# Shaping a minibinder against a DUF4258 protein

The target is a DUF4258 domain-containing protein from Desulfonatronospira. Its binding site combines helices, a short strand and the loops that join them.

Target sequence: MTTKMDDNLIARLVDSGNYQFRKHAAERAAERGIDPLDVKEAILNGKIIEHYPDDPRGYSFLVSGKSREIKYTHIVCGYQDGILWIITVYEPDPEDWHDPYQRRC

Starting minibinder, 89 residues: NRVVDLEIAREMYEVLIERLAEMPKARKVVKKYRDETIEVIASGSDKRVMRLIKKMEKNGEKGPAVIAFELIHIVDLAKQRERRARAAQ

Predicted starting complex, target first:
């Protein structure tokens, strides 16, 4: 079974409830003022913008999307056994990003 | 008014309580708001979740942000269980 992560798959996983927050991801999001509706909306209209095949815990990837407040949220995700894992969430820092999609060199 | 059968909503409330085992202050708050939480789960509505969370915040409760994340996911799972139950008929 060849499963390639794409924007449509991650949206379907969230819509169907096939997702889970990694330990402490919810607490970190709360510290940053990011609520779960922001996360869901960012994933549902988001794009995969980076891939981390060398993550020692398994393949992970970065989703960038916006919520209803026109605020971009970055979500680091993993995928295993039909479940989208939400590893961490944050707002892109302009010091690190030209815009929500392009990392500064 | 209700998207999820009330018995399923009650079962999913118990799942929420189990998930909060490591967060006793949040767990206590959810128990304090048991009936409202069950009704929110039965509604299937993310907006009703956030309304309840804001009520908890206005009342000075501890841990509503964590509760929001867990409850949003529980509502999604409750809707999934309801869809599967209807498909089996």

On the target, the site runs from V14 to K40, including the strand Y19 to F21 and the helical residues A26, A29, P36 and L37. The starting binder meets it with helices 3 and 4.

All structures and binding outcomes here come from computed models of the complex rather than measurements. Each design makes one or two swaps in the parent, the best binder so far, and is compared with it.

## Helix 4 near the target's G17 and P36

L77V is predicted to be advantageous. Leucine and valine both only graze the target's G17, and the binder's Q80 loses a hydrogen bond to the target's N18, so the contacts do not explain the gain. This design becomes the parent.

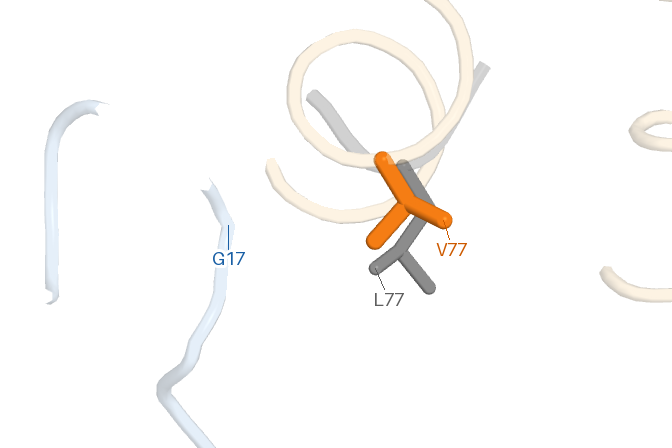
L77V beside the target's G17, with the old side chain gray, the new one orange and the target's residues blue. Dashes in these pictures mark polar contacts in a single prediction; the text goes by what most predictions agree on, which may be fewer bonds.

A68G is predicted to be damaging. Alanine rests against the target's P36, which glycine scarcely reaches, and the binder's D76 loses its packing against the target's Y19. The missing methyl group and glycine's weak preference for helices may both matter.

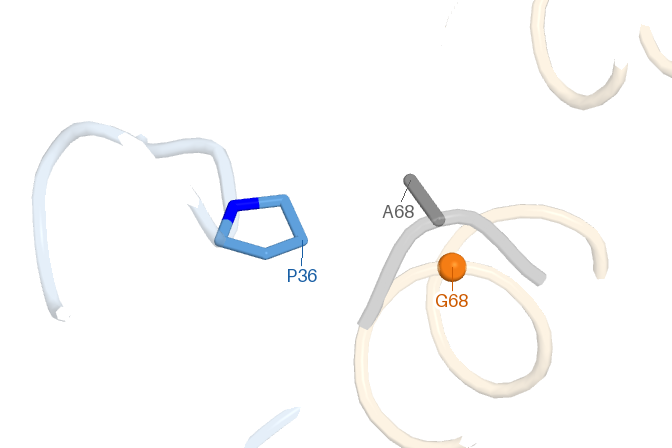
A68G beside the target's P36.

For Q80Y, the predicted effect is damaging. Both side chains lie against the target's S16, and the binder's E22 gains a salt bridge to the target's K23. Nothing in these contacts accounts for the setback.

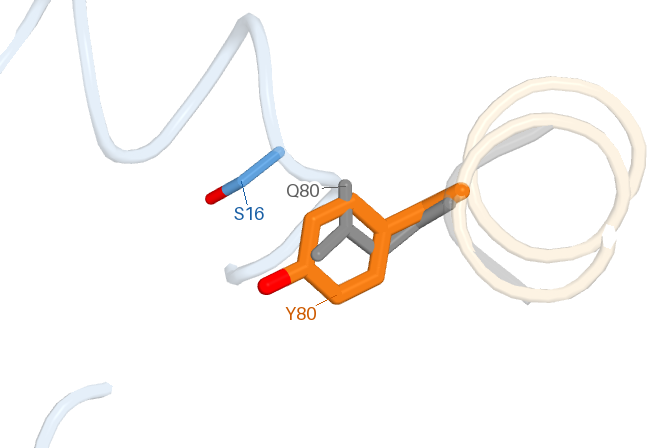
Q80Y beside the target's S16.

## The nonpolar patch and the neighboring strand

Together, F69H+E70S are predicted to be damaging. Phenylalanine nestles among the target's F21, A26, A29, D35 and P36. Histidine touches A29, A30 and P36 and hydrogen bonds to the I34 backbone, giving up F21, A26 and D35. A smaller, polar ring probably suits this mostly nonpolar patch less well. Neither residue at binder position 70 makes steady target contact, though that swap could still contribute.

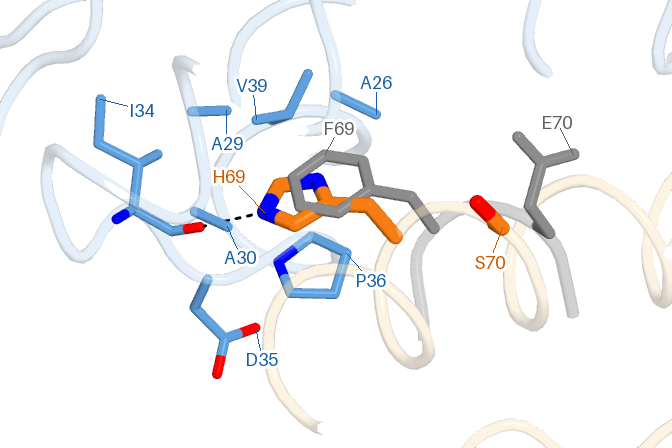
F69H+E70S with target residues including A26, A29, A30, I34 and P36.

A68N is also predicted to be damaging. Asparagine keeps the contact with the target's P36, but the binder's M50 leaves the target's D35, and the binder's H73 trades a hydrogen bond to the target's G17 for contact with Q20. Like glycine, asparagine is a poorer helix former than alanine, which may play a part.

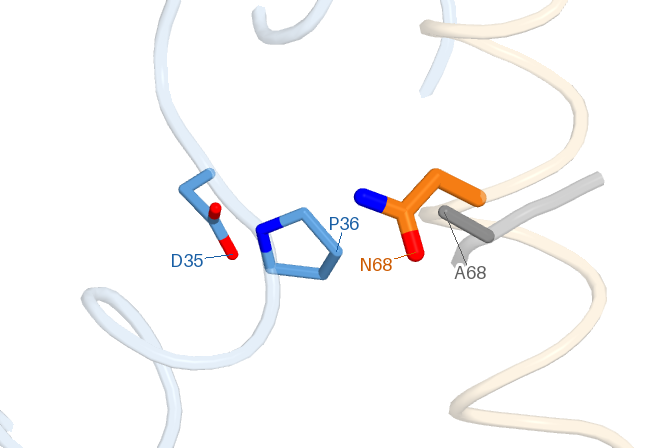
A68N beside the target's D35 and P36.

H73R is predicted to be tolerated, with no clear change, so the parent stays. Histidine hydrogen bonds to the target's backbone at G17 and Y19, whereas arginine lies along Y19 and Q20 without those bonds. The added contact from its long side chain may offset their loss.

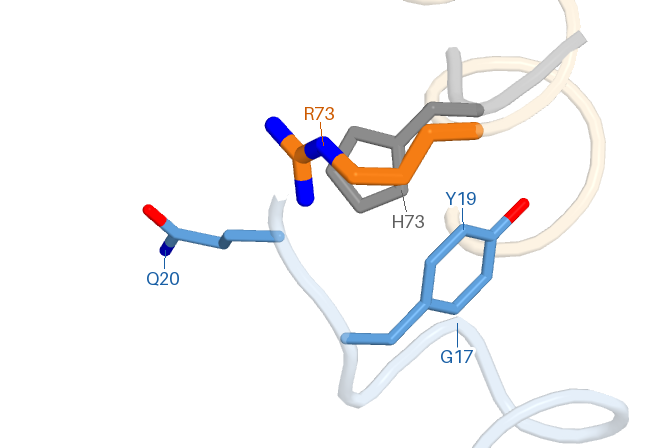
H73R with the target's G17, Y19 and Q20.

## Helices 3 and 4 along the target's A30 to K40

In helix 3, M50E is predicted to be damaging. Methionine covers the target's D35 and L37. Glutamate still touches L37 and forms a salt bridge with the target's R68, but it brings a negative charge close to D35. That repulsion plausibly outweighs the new contacts, and the binder's H73 also loses its bond to the target's G17.

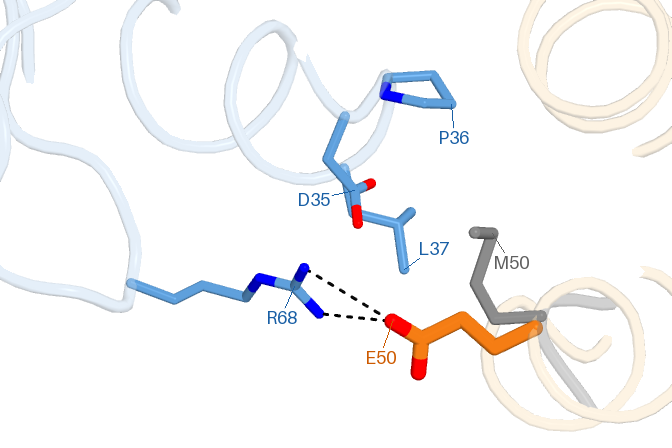
M50E with the target's D35, P36, L37 and R68.

A65P is predicted to be a damaging swap. Proline sits against the target's A30, which alanine only brushes. However, proline lacks the backbone NH used in helical hydrogen bonds and restricts local geometry, so it may cost helix 4 more than the contact returns.

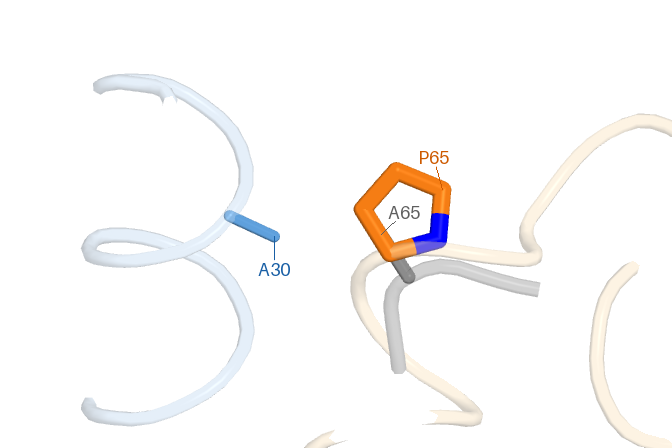
A65P beside the target's A30.

F69T is predicted to be severely damaging. The binder can no longer be placed reliably on the target, leaving no new contacts to read. Threonine is small and polar, and presumably cannot span the target's patch from F21 to P36 as phenylalanine does. Because this swap comes alone, the loss can be assigned to position 69.

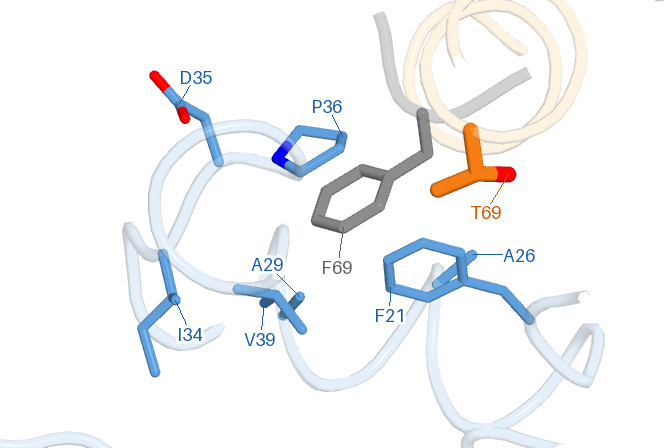
F69T with target residues including F21, A26, A29 and P36.

A68K is predicted to be tolerated, about level with the parent, and is not carried forward. Lysine gives up steady contact with the target's P36, and the binder shifts. Its R19 and E22 gain contacts with the target's Q20 and K23, while its D46 leaves the target's L37 and K40 and its M50 leaves D35. Gains on one side appear to balance losses on the other.

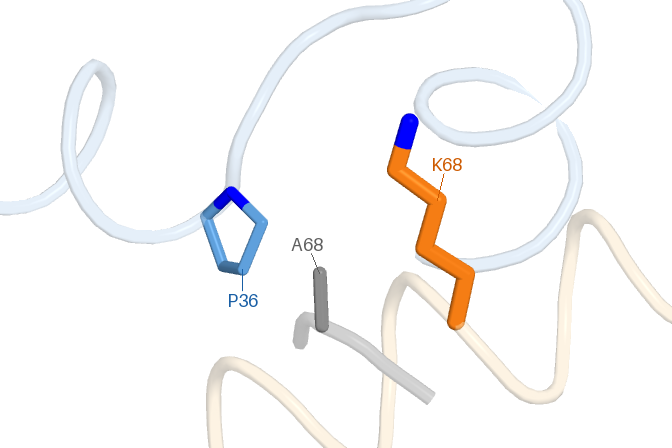
A68K beside the target's P36.

The pair F69L+D76Y is predicted to be severely damaging, and no trustworthy binding arrangement emerges. It removes both the aromatic ring at position 69 and an aspartate that hydrogen bonds to the target's Y19 and pairs with the positive charge of K40. Either loss could be responsible, as could the bulk of tyrosine.

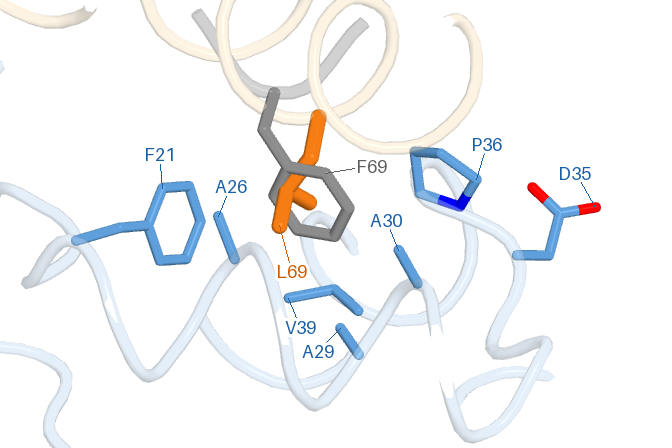
F69L with target residues including F21, A26, A29 and P36.

## The target's strand and its flanking helices

R19Q+H73Q is predicted to be advantageous. The binder's Q73 keeps histidine's hydrogen bonds to the target's G17 and Y19 backbone, a natural role for an amide that can both donate and accept. In helix 1, the binder's Q19 grazes the target's Q20, where arginine had no steady contact, and its E22 gains a salt bridge to the target's K23. Neither swap can be credited alone, and both join L77V in the parent.

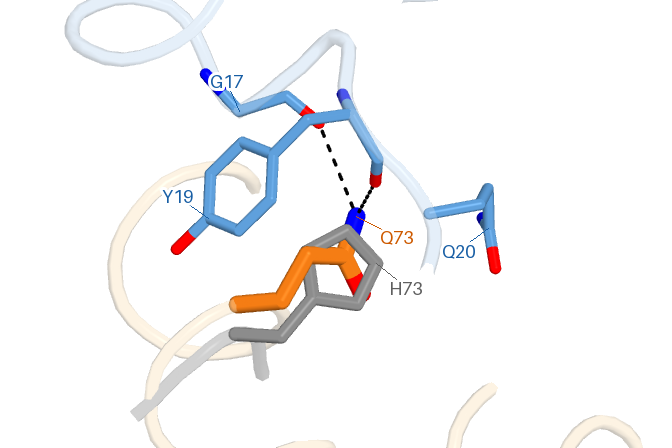
H73Q with the target's G17, Y19 and Q20.

With F69M+I72Y, the predicted effect is severely damaging. Methionine keeps most of phenylalanine's partners but loses the target's D35, while tyrosine keeps the target's P36 and L37 but loses K40. The binder's E22 salt bridge also disappears, and its M50 leaves the target's L37. A flexible chain replacing a flat ring, next to added bulk, may spoil the fit.

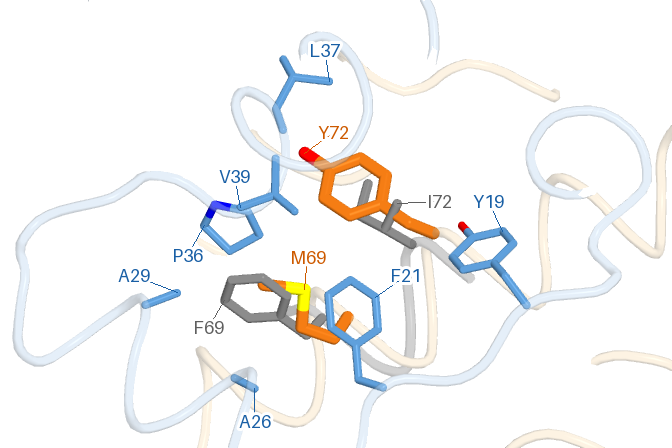
F69M+I72Y with target residues including F21, A26, P36 and L37.

F69I+E70D is likewise predicted to be severely damaging. Isoleucine reaches the target's F21, A26 and P36 but misses A29 and D35, and aspartate loses glutamate's faint contacts with Q20 and F21. The binder's Q73 also loses its bond to the target's Y19 backbone. Being hydrophobic seems insufficient at position 69, although the second swap clouds that inference.

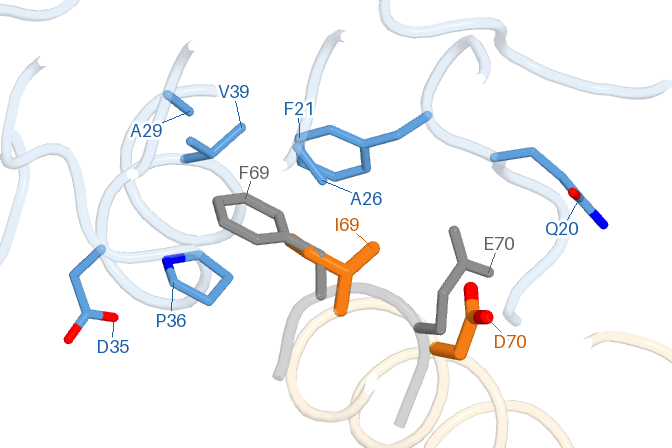
F69I+E70D with target residues including Q20, F21, A26 and P36.

E70F is predicted to be advantageous. Where glutamate only skims the target's Q20 and F21, phenylalanine settles against A26, and the binder's F69 extends to the target's A30. The binder's E22 exchanges its salt bridge for a backbone hydrogen bond with the target's K23, which the binder's M23 now touches too. Broader nonpolar coverage is a likely reason for the gain, and the swap enters the parent.

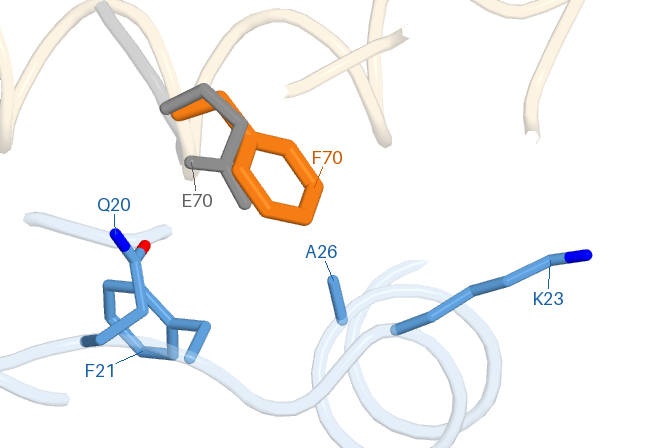
E70F with the target's Q20, F21, K23 and A26.

E22D+D76E is predicted to be damaging. The binder's D22 keeps the backbone hydrogen bond with the target's K23. Its E76, however, loses aspartate's hydrogen bond and packing with the target's Y19 and the salt bridge with K40, only grazing V14, G17 and K40. This suggests that length matters at position 76 even when charge is preserved, though the swaps are not tested separately.

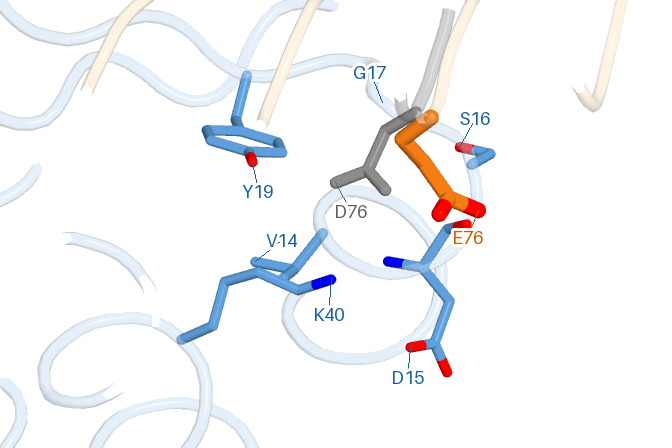
D76E with target residues including V14, G17, Y19 and K40.

Q19L+Q73H is predicted to be a damaging combination. Leucine, like glutamine, hardly reaches the target's Q20. Histidine keeps the bond to the target's Y19 backbone but lacks the one to G17, and the binder's F69 loses the target's A30. Glutamine may fit position 73 better, but position 19 changes in both comparisons with histidine.

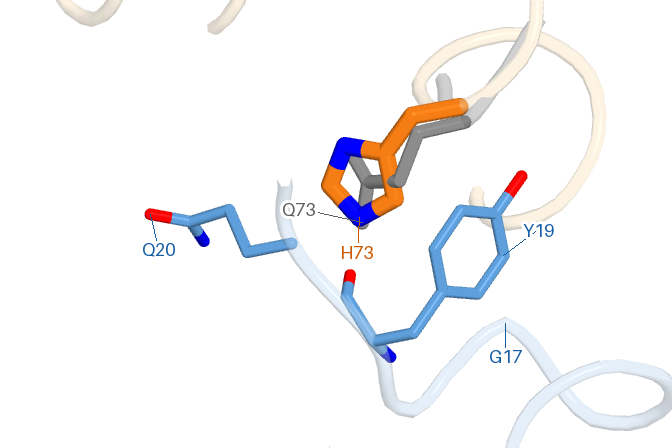
Q73H with the target's G17, Y19 and Q20.

## The whole interface

The best design carries R19Q+E70F+H73Q+L77V. It is predicted to be far better than the starting binder, with a confidently modelled interface.

Final sequence: NRVVDLEIAREMYEVLIEQLAEMPKARKVVKKYRDETIEVIASGSDKRVMRLIKKMEKNGEKGPAVIAFFLIQIVDVAKQRERRARAAQ

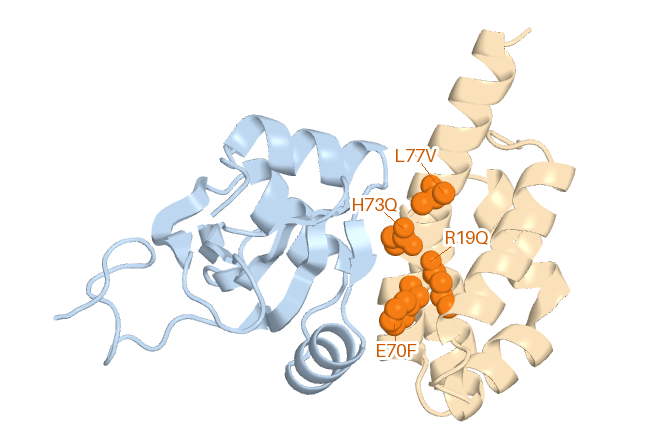
The final complex, with the target pale blue, the binder pale orange and the side chains that differ from the start as orange spheres.

The predictions favor a binder whose helix 4 covers the target's nonpolar patch. They call for phenylalanine at position 69, spanning the target's F21, A26, A29, A30 and P36, and another at 70, against A26. Alongside, the binder's A68 and I72 meet the target's P36, and its uncharged M50 lies over the target's D35 and L37.

Around this center, the favored side chains are polar and of the right reach: glutamine at 73 for the target's G17 and Y19 backbone, and aspartate at 76 for its Y19 and K40. The binder's D46, never varied here, also pairs with K40. Valine is preferred to leucine at 77, for unclear reasons.

The predictions disfavor every design that replaces the binder's F69 or D76, although only F69T tests either position alone. They also argue against a negative charge at 50, proline at 65, glycine or asparagine at 68, and tyrosine at 80.